# Mutants of a Minibinder Against a Bacterial Four Helix Bundle Protein

The target was a four helix bundle protein from bacteria.

Target sequence: MRDDRHNYIVDLSFQVALKIVDFTEQLRQFRKFEMASQLFKSGTSIGANVREAQNAESKTDFIHKFKVAAKEAEETEYWLSLCNASASYPSPSSDLLQKIKSTILVISKIIGTSKRNIYN

Starting binder sequence: QGLEDMDEGELGSVVLGAMFIARFLISDKEEAGEGDTPIMKEVRSLLAQLEAVRQKFMQTPESDKALREKYMAQERSLIYQLIDAMEEAQ

Folding the sequences together gives this model.
Amino acid sequence: MRDDRHNYIVDLSFQVALKIVDFTEQLRQFRKFEMASQLFKSGTSIGANVREAQNAESKTDFIHKFKVAAKEAEETEYWLSLCNASASYPSPSSDLLQKIKSTILVISKIIGTSKRNIYN
Amino acid sequence: QGLEDMDEGELGSVVLGAMFIARFLISDKEEAGEGDTPIMKEVRSLLAQLEAVRQKFMQTPESDKALREKYMAQERSLIYQLIDAMEEAQ
Repeated sequence: MRDDRHNYIVDLSFQVALKIVDFTEQLRQFRKFEMASQLFKSGTSIGANVREAQNAESKTDFIHKFKVAAKEAEETEYWLSLCNASASYPSPSSDLLQKIKSTILVISKIIGTSKRNIYN
Repeated sequence: QGLEDMDEGELGSVVLGAMFIARFLISDKEEAGEGDTPIMKEVRSLLAQLEAVRQKFMQTPESDKALREKYMAQERSLIYQLIDAMEEAQ
């Protein structure tokens, strides 16, 4: 019997974290230490909170962990967008930009299943 | 923008999330002595249906895209119904 308990958002957020680790190393090599620090913290915190949600002991705890992950994902996307738009910074890969957008979307919809805003 | 724009992986995570939330609601209502109301019977029925459709989707070969899309459409419909039922139950 195949095990189909694999959770896409757990894997996606882990891949985002790996790409963030790599990108922030590039930022440090370009001496962009403040951006590297902010992005490393926010970008690796997404998956940490998604993973904690898998062990939630209540609906409230589950939704709270995903809300924190959502906040960190939005912050991460903002920092990546600044790097992408600024001539002063290395640009993140298109794959990373796409993955962070997908991460935000999926987390938003998971949170929305506890409320009537899944349609928006 | 609803669930219709999500790919298979994205929708799968939402399905799993909805099931997780429904199971907590059921557990909470049962502990409160409120687990046997008509609305909670509907929540359990919708959860069971969503679980069954997810299993059929996972058994469908990737080459049969039409059947996979048919099951995904059923999952989206069941998620909307489950959300409505859970909201009424709370």

All structures and binding outcomes described here were predicted by computation, and none was measured.

## 1. Mutant S13L

Introducing S13L brought a steep decline in predicted binding. Ser13, in the binder's first helix, had hydrogen-bonded to target Asn7 and the backbone of Tyr8 and Ile9. Leucine is bulkier and lacks the hydroxyl, which may explain why the mutant could not be placed reliably. The starting design remained the baseline.

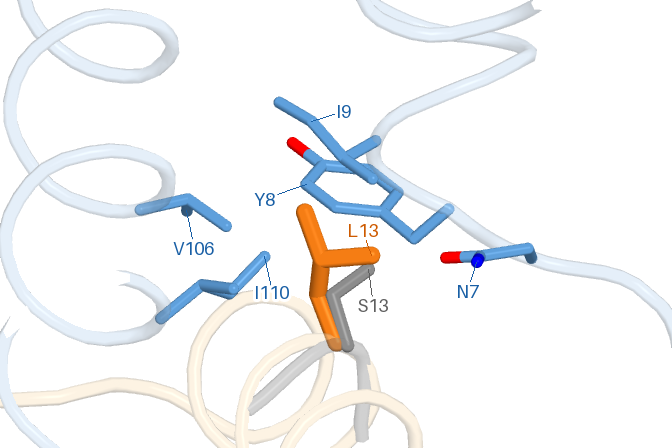
S13L overlaid on the earlier pose near target Asn7, Tyr8 and Ile9, with the old side chain gray, the new one orange and target residues blue. The close-ups each come from a single predicted structure, whose polar contacts are dashed; the text goes by what most predictions agree on, which may be fewer bonds.

## 2. Mutant S27R

In terms of modelled binding, S27R was an improvement over the baseline. Ser27, in helix 1, had made no lasting contact, whereas arginine hydrogen-bonded to the backbone of target Glu57. The longer side chain apparently bridged a gap that serine could not. S27R was carried forward.

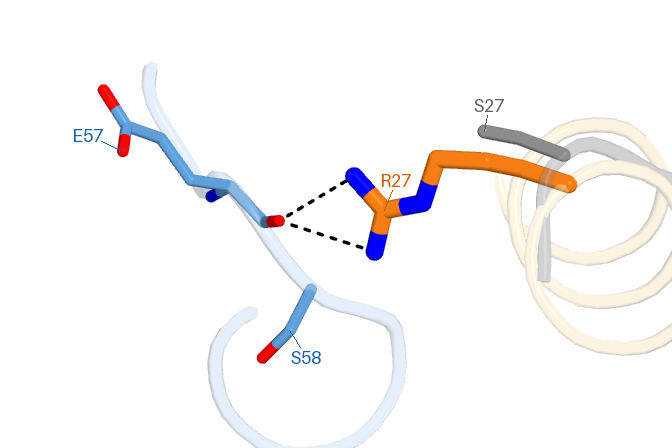
S27R beside target Glu57 and Ser58.

## 3. Mutant I83S

Predicted affinity for the I83S mutant went up. Ile83, in helix 3, had rested against target Thr113; serine kept that contact and added a hydrogen bond to its backbone. The new bond seemed to outweigh the loss of packing between binder Ile21 and the same threonine. I83S joined the baseline.

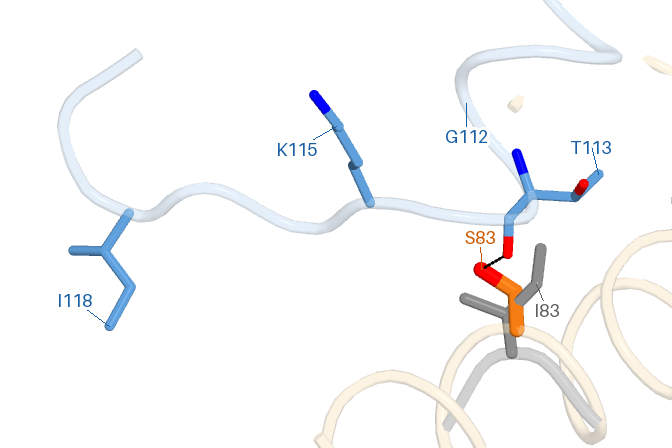
I83S with target Gly112, Thr113, Lys115 and Ile118.

## 4. Mutant L3D

When L3D was made, computed recognition of the target deteriorated sharply. Leu3, in the binder's N-terminal loop, had lain against target Lys109. Aspartate stayed there and formed a salt bridge, but binder Met6 lost its hold on target Val106 and Lys109. The ion pair was probably poor compensation for that nonpolar packing.

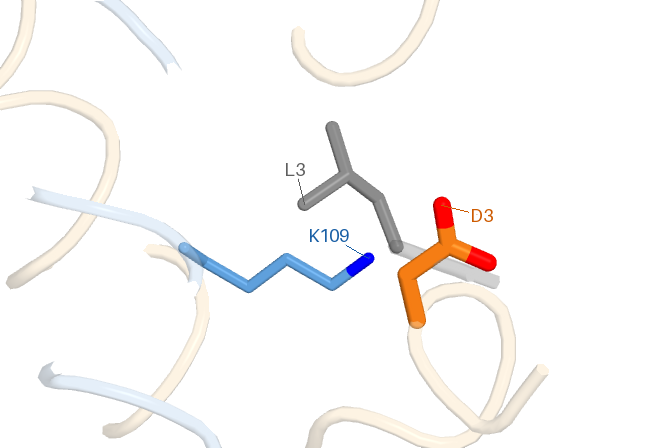
L3D next to target Lys109.

## 5. Mutant F24Y

The F24Y mutant's affinity was predicted to sink below the baseline. Phe24, in helix 1, had nestled against target Ala56, Glu57, Ser58, Lys59 and Phe62. Tyrosine preserved these contacts and added a hydrogen bond to the Ala56 backbone, so the contacts did not explain the decline. Stripping water from the hydroxyl may have cost more than the bond returned.

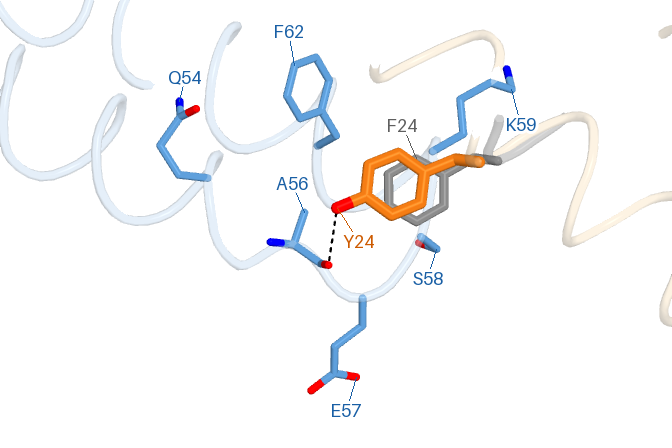
F24Y among target Gln54, Ala56 to Lys59, and Phe62.

## 6. Mutant F24I

Applied to the baseline, F24I strongly disfavored predicted binding. Isoleucine reached target Ser58 and Lys59 but gave up Ala56, Glu57 and Phe62, suggesting that a short, branched chain could not cover the surface spanned by the ring. New contacts elsewhere, with target Ile118 and Tyr119, did not make up the difference.

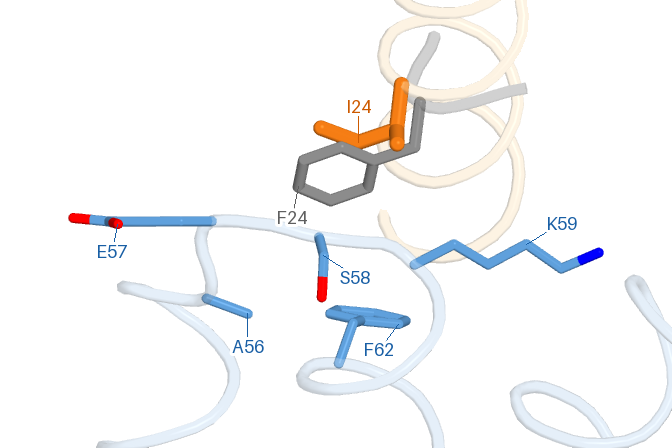
F24I facing target Ala56 to Lys59 and Phe62.

## 7. Mutant V14Q

Introducing V14Q produced a large decline in modelled binding. Val14, in helix 1, had packed against target Lys109, and the mutant yielded no trustworthy bound arrangement. A compact nonpolar group plausibly suited the hydrocarbon stem of that lysine better than a longer, polar amide.

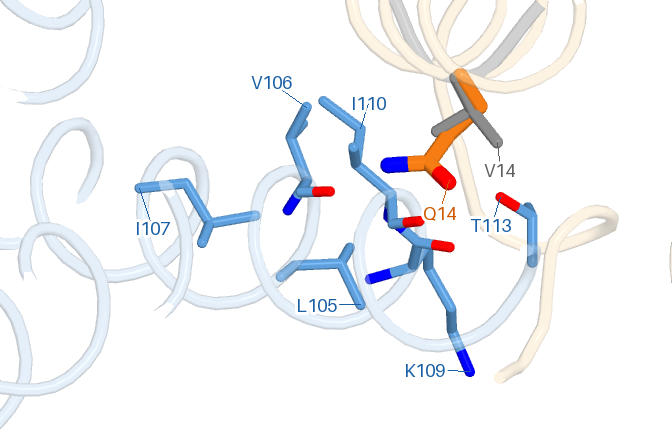
V14Q overlaid on the earlier pose, near target Val106, Lys109, Ile110 and Thr113.

## 8. Mutant Q1N

For predicted binding, Q1N was neither a gain nor a loss. The backbone of the binder's terminal Gln1 had hydrogen-bonded to target Lys109, while asparagine only grazed Lys109 and Tyr119. A bond at a presumably mobile chain end seemed to count for little, and Gln1 was kept.

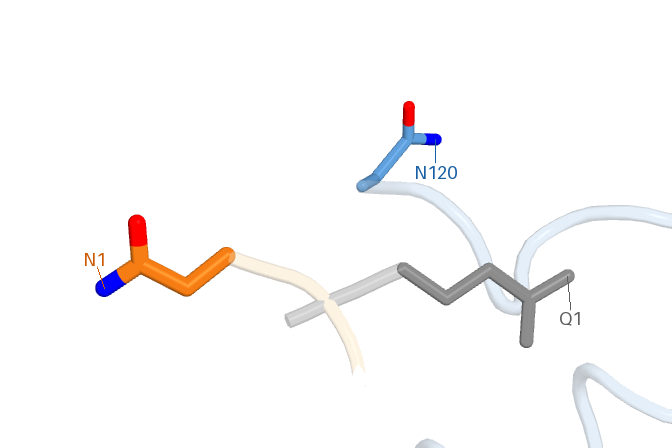
Q1N near target Asn120, with the old binder superimposed on the new pose.

## 9. Mutant S13D

Predicted affinity for the S13D mutant went down steeply. Serine had hydrogen-bonded to target Asn7, Tyr8 and Ile9, but with aspartate no dependable pose emerged. Together with S13L, this suggested that close approach to the target backbone called for a small, uncharged side chain.

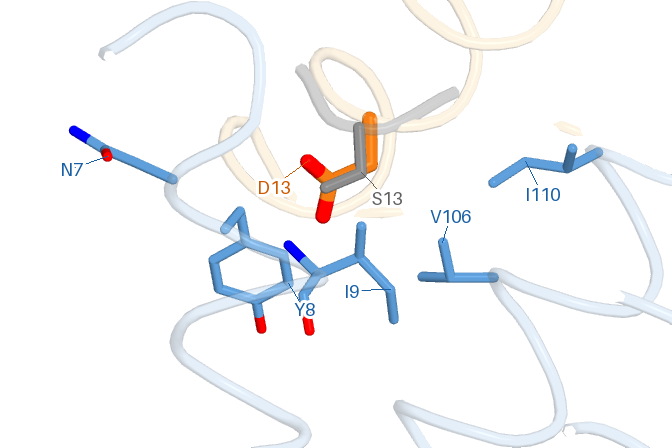
S13D with target Asn7, Tyr8, Ile9, Val106 and Ile110.

## 10. Mutant D7N

Once D7N was made, modelled recognition of the target improved. Binder residue 7, in the loop before helix 1, only brushed target Tyr8 as either aspartate or asparagine. Removing a negative charge may have helped, but the contacts offered no explanation. D7N was carried forward.

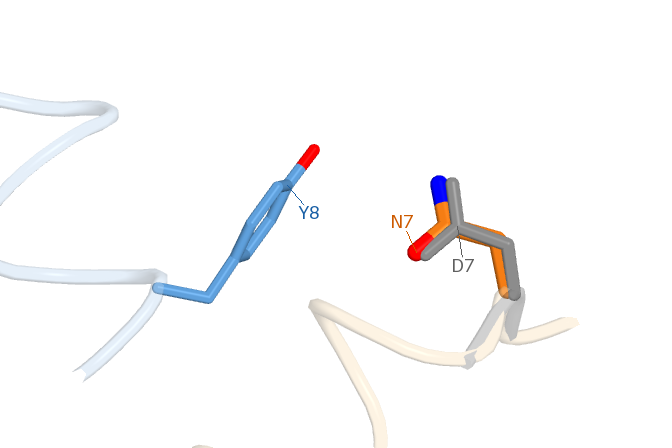
D7N beside target Tyr8.

## 11. Mutant F20M, L25I

With F20M and L25I together, affinity was predicted to rise above the baseline. In helix 1, Met20 packed against target Phe62 as phenylalanine had, and Ile25 settled onto target Lys59, which leucine had only skimmed. Binder Phe24 also regained a contact with Phe62 that the preceding baseline lacked. A closer nonpolar fit seemed likely, though neither mutation could be credited alone. Both were retained.

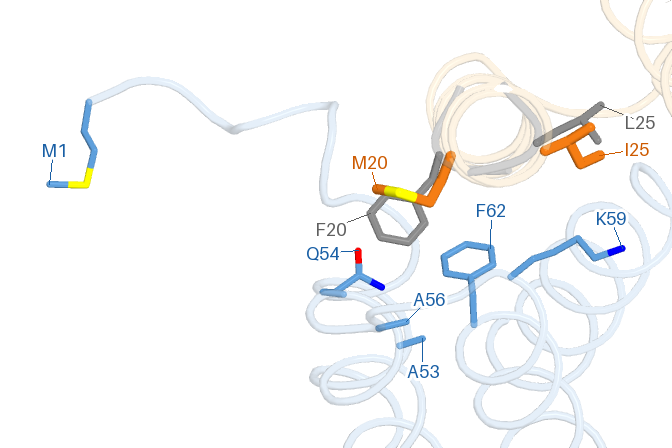
F20M and L25I near target Ala53, Gln54, Ala56, Lys59 and Phe62.

## 12. Mutant F24N

Applied to the new baseline, F24N heavily disfavored computed binding. Phenylalanine had covered the target from Ala56 to Lys59, along with Phe62, whereas the mutant's placement was uncertain. A small polar amide was presumably a poor substitute for the ring's broad face.

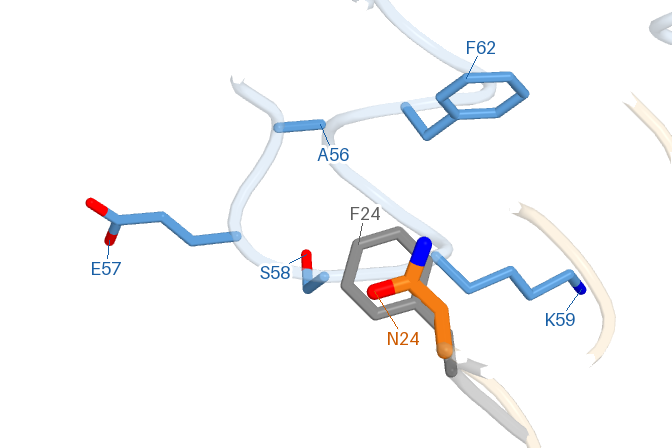
F24N with target Ala56 to Lys59 and Phe62.

## 13. Mutant I21A

Introducing I21A led to a decline in predicted binding. Ile21, in helix 1, had engaged target Lys59, Phe62, Ile63 and Ser114; alanine reached only Ser114, and binder Ala18 lost contact with target Thr113. A lone methyl group probably left this largely hydrophobic site underfilled.

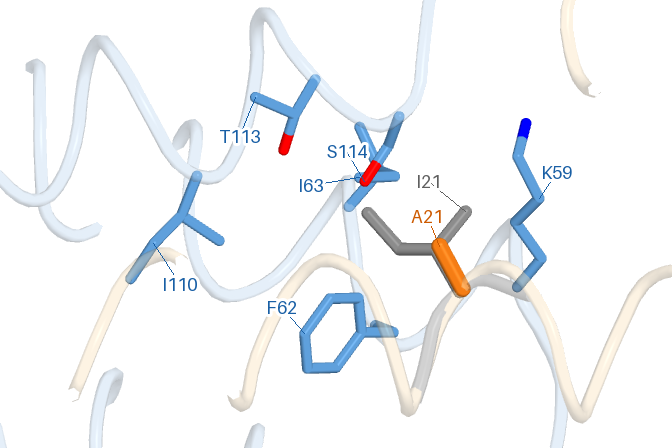
I21A among target Lys59, Phe62, Ile63, Ile110, Thr113 and Ser114.

## 14. Mutant Q81K

In terms of expected binding, Q81K was no step in either direction. Neither glutamine nor lysine at this helix 3 position made a persistent contact, so the added charge apparently found no partner on the target. The baseline kept Gln81.

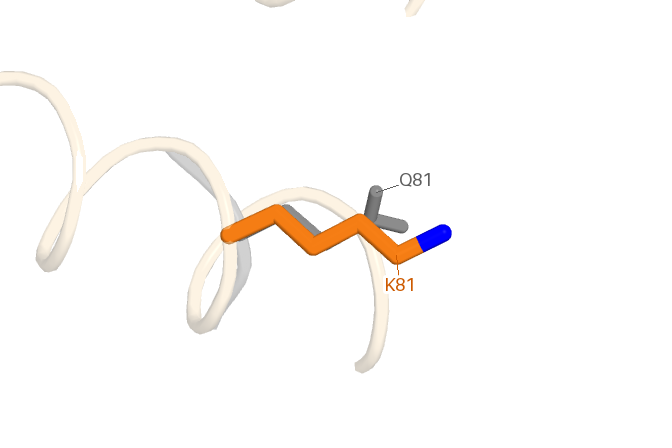
Q81K, with no target residue near enough to be drawn.

## 15. Mutant Q1S

Predicted affinity for the Q1S mutant stayed about the same. In this baseline Gln1 lay against target Asn120, while serine instead used its backbone to hydrogen-bond to target Lys109. As with Q1N, the terminal contacts appeared interchangeable, and the mutation was not adopted.

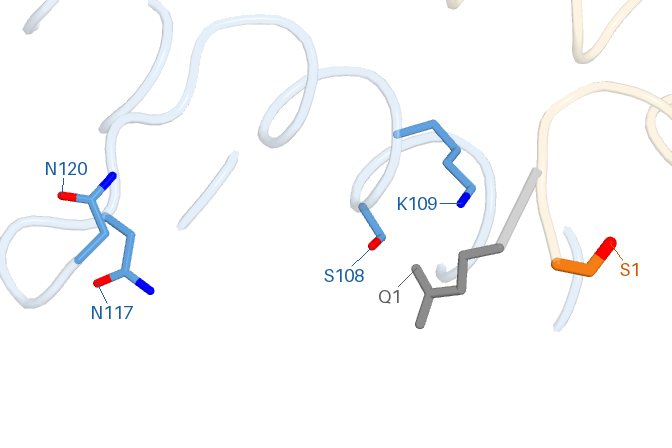
Q1S with target Ser108, Lys109, Asn117 and Asn120.

## 16. Mutant F24E

When F24E was made, predicted recognition of the target deteriorated. Glutamate held on to target Ser58 and Lys59 but lost Ala56, Glu57 and Phe62, again pointing to the value of the ring's coverage. Isoleucine had kept the same partners in an earlier baseline, so these contacts did not explain why glutamate's penalty was milder.

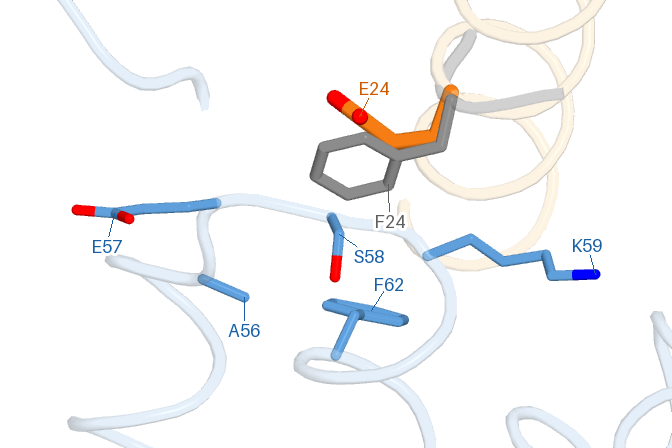
F24E facing target Ala56 to Lys59 and Phe62.

## 17. Mutant S13D

Retested in the current design, S13D was predicted to send affinity far below the baseline. Serine had touched target Ile9 and hydrogen-bonded to its backbone. Aspartate bonded to the backbone of both Tyr8 and Ile9 and packed against them and Val106. The richer contacts did not account for the loss, which may have reflected the cost of burying a charge among hydrophobic side chains.

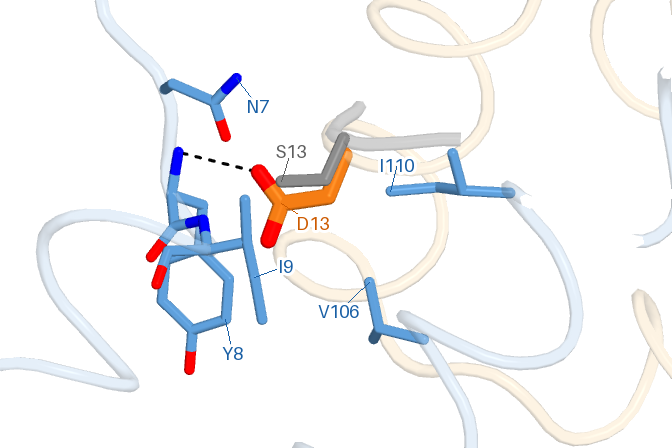
S13D among target Asn7, Tyr8, Ile9, Val106 and Ile110.

## 18. Mutant E62R

Applied to the baseline, E62R was essentially neutral for modelled binding. This binder loop position had no stable contact with the target before or after, which probably explained why reversing its charge mattered so little. Glu62 was kept.

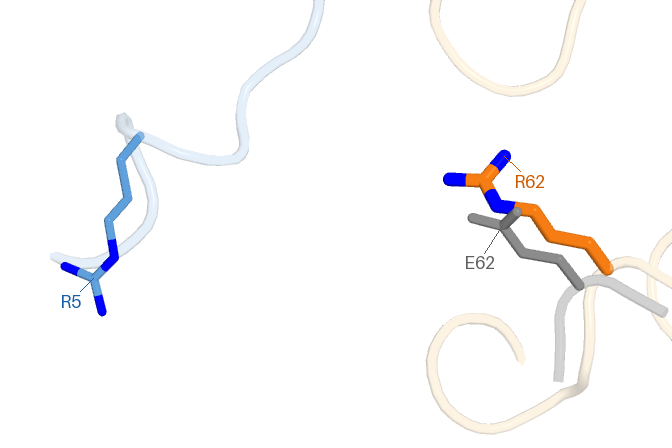
E62R with target Arg5.

## 19. Mutant G9E

Introducing G9E gave no appreciable shift in predicted binding. Gly9, early in helix 1, had scarcely reached target Tyr8, whereas glutamate packed against it. Any benefit may have been offset by restraining a flexible, charged side chain, and the baseline was left unchanged.

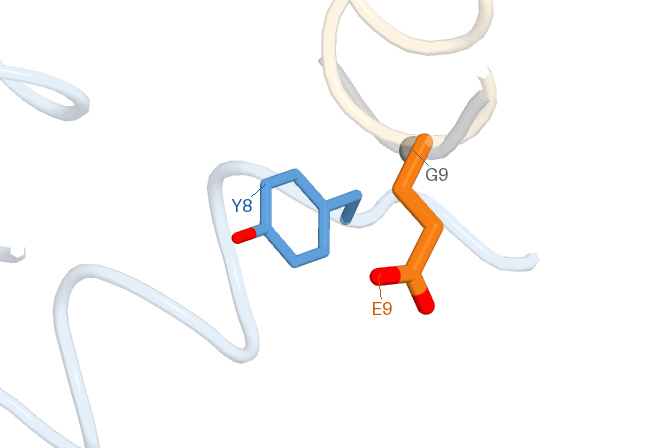
G9E beside target Tyr8.

## The Final Design and the Target's Preferences

The best design carried D7N, F20M, L25I, S27R and I83S, and was predicted to bind far better than the start.

Final binder sequence: QGLEDMNEGELGSVVLGAMMIARFIIRDKEEAGEGDTPIMKEVRSLLAQLEAVRQKFMQTPESDKALREKYMAQERSLIYQLSDAMEEAQ

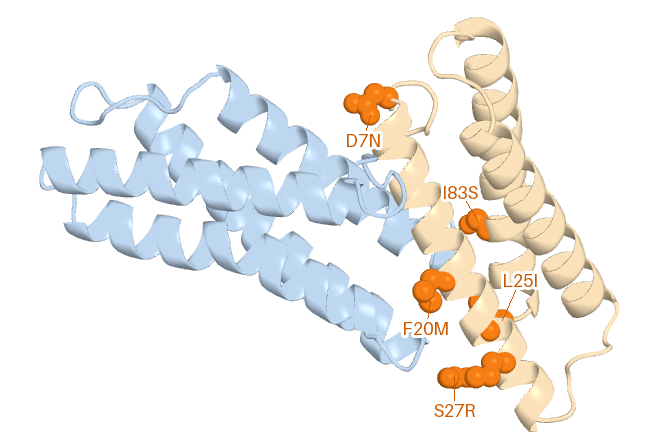
The whole final complex, with the target pale blue, the binder pale orange and the side chains that differ from the start as orange spheres.

The predictions favored an interface carried mainly by the binder's first helix: a small, neutral serine at 13 against the target's Ile9 backbone, a compact valine at 14 against Lys109, a substantial hydrophobe at 21 against Phe62 and Ile63, and phenylalanine at 24 across Ala56 to Lys59. Binder Met20 and Ile25 were favored as a pair.

Around this core, the models preferred nonpolar binder residues Leu3 and Met6 near target Lys109, and hydrogen bonds from binder Arg27 and Ser83 to the target backbone at Glu57 and Thr113. Asparagine was preferred to aspartate at binder position 7, while the mutations tried at 1, 9, 62 and 81 made little difference.

The predictions argued against bulk or negative charge at binder position 13, aspartate at 3, a long polar chain at 14, truncation at 21 and every tested replacement of Phe24. An extra hydrogen bond or salt bridge did not guarantee a predicted gain, particularly where it appeared to bury a charge or loosen neighboring packing.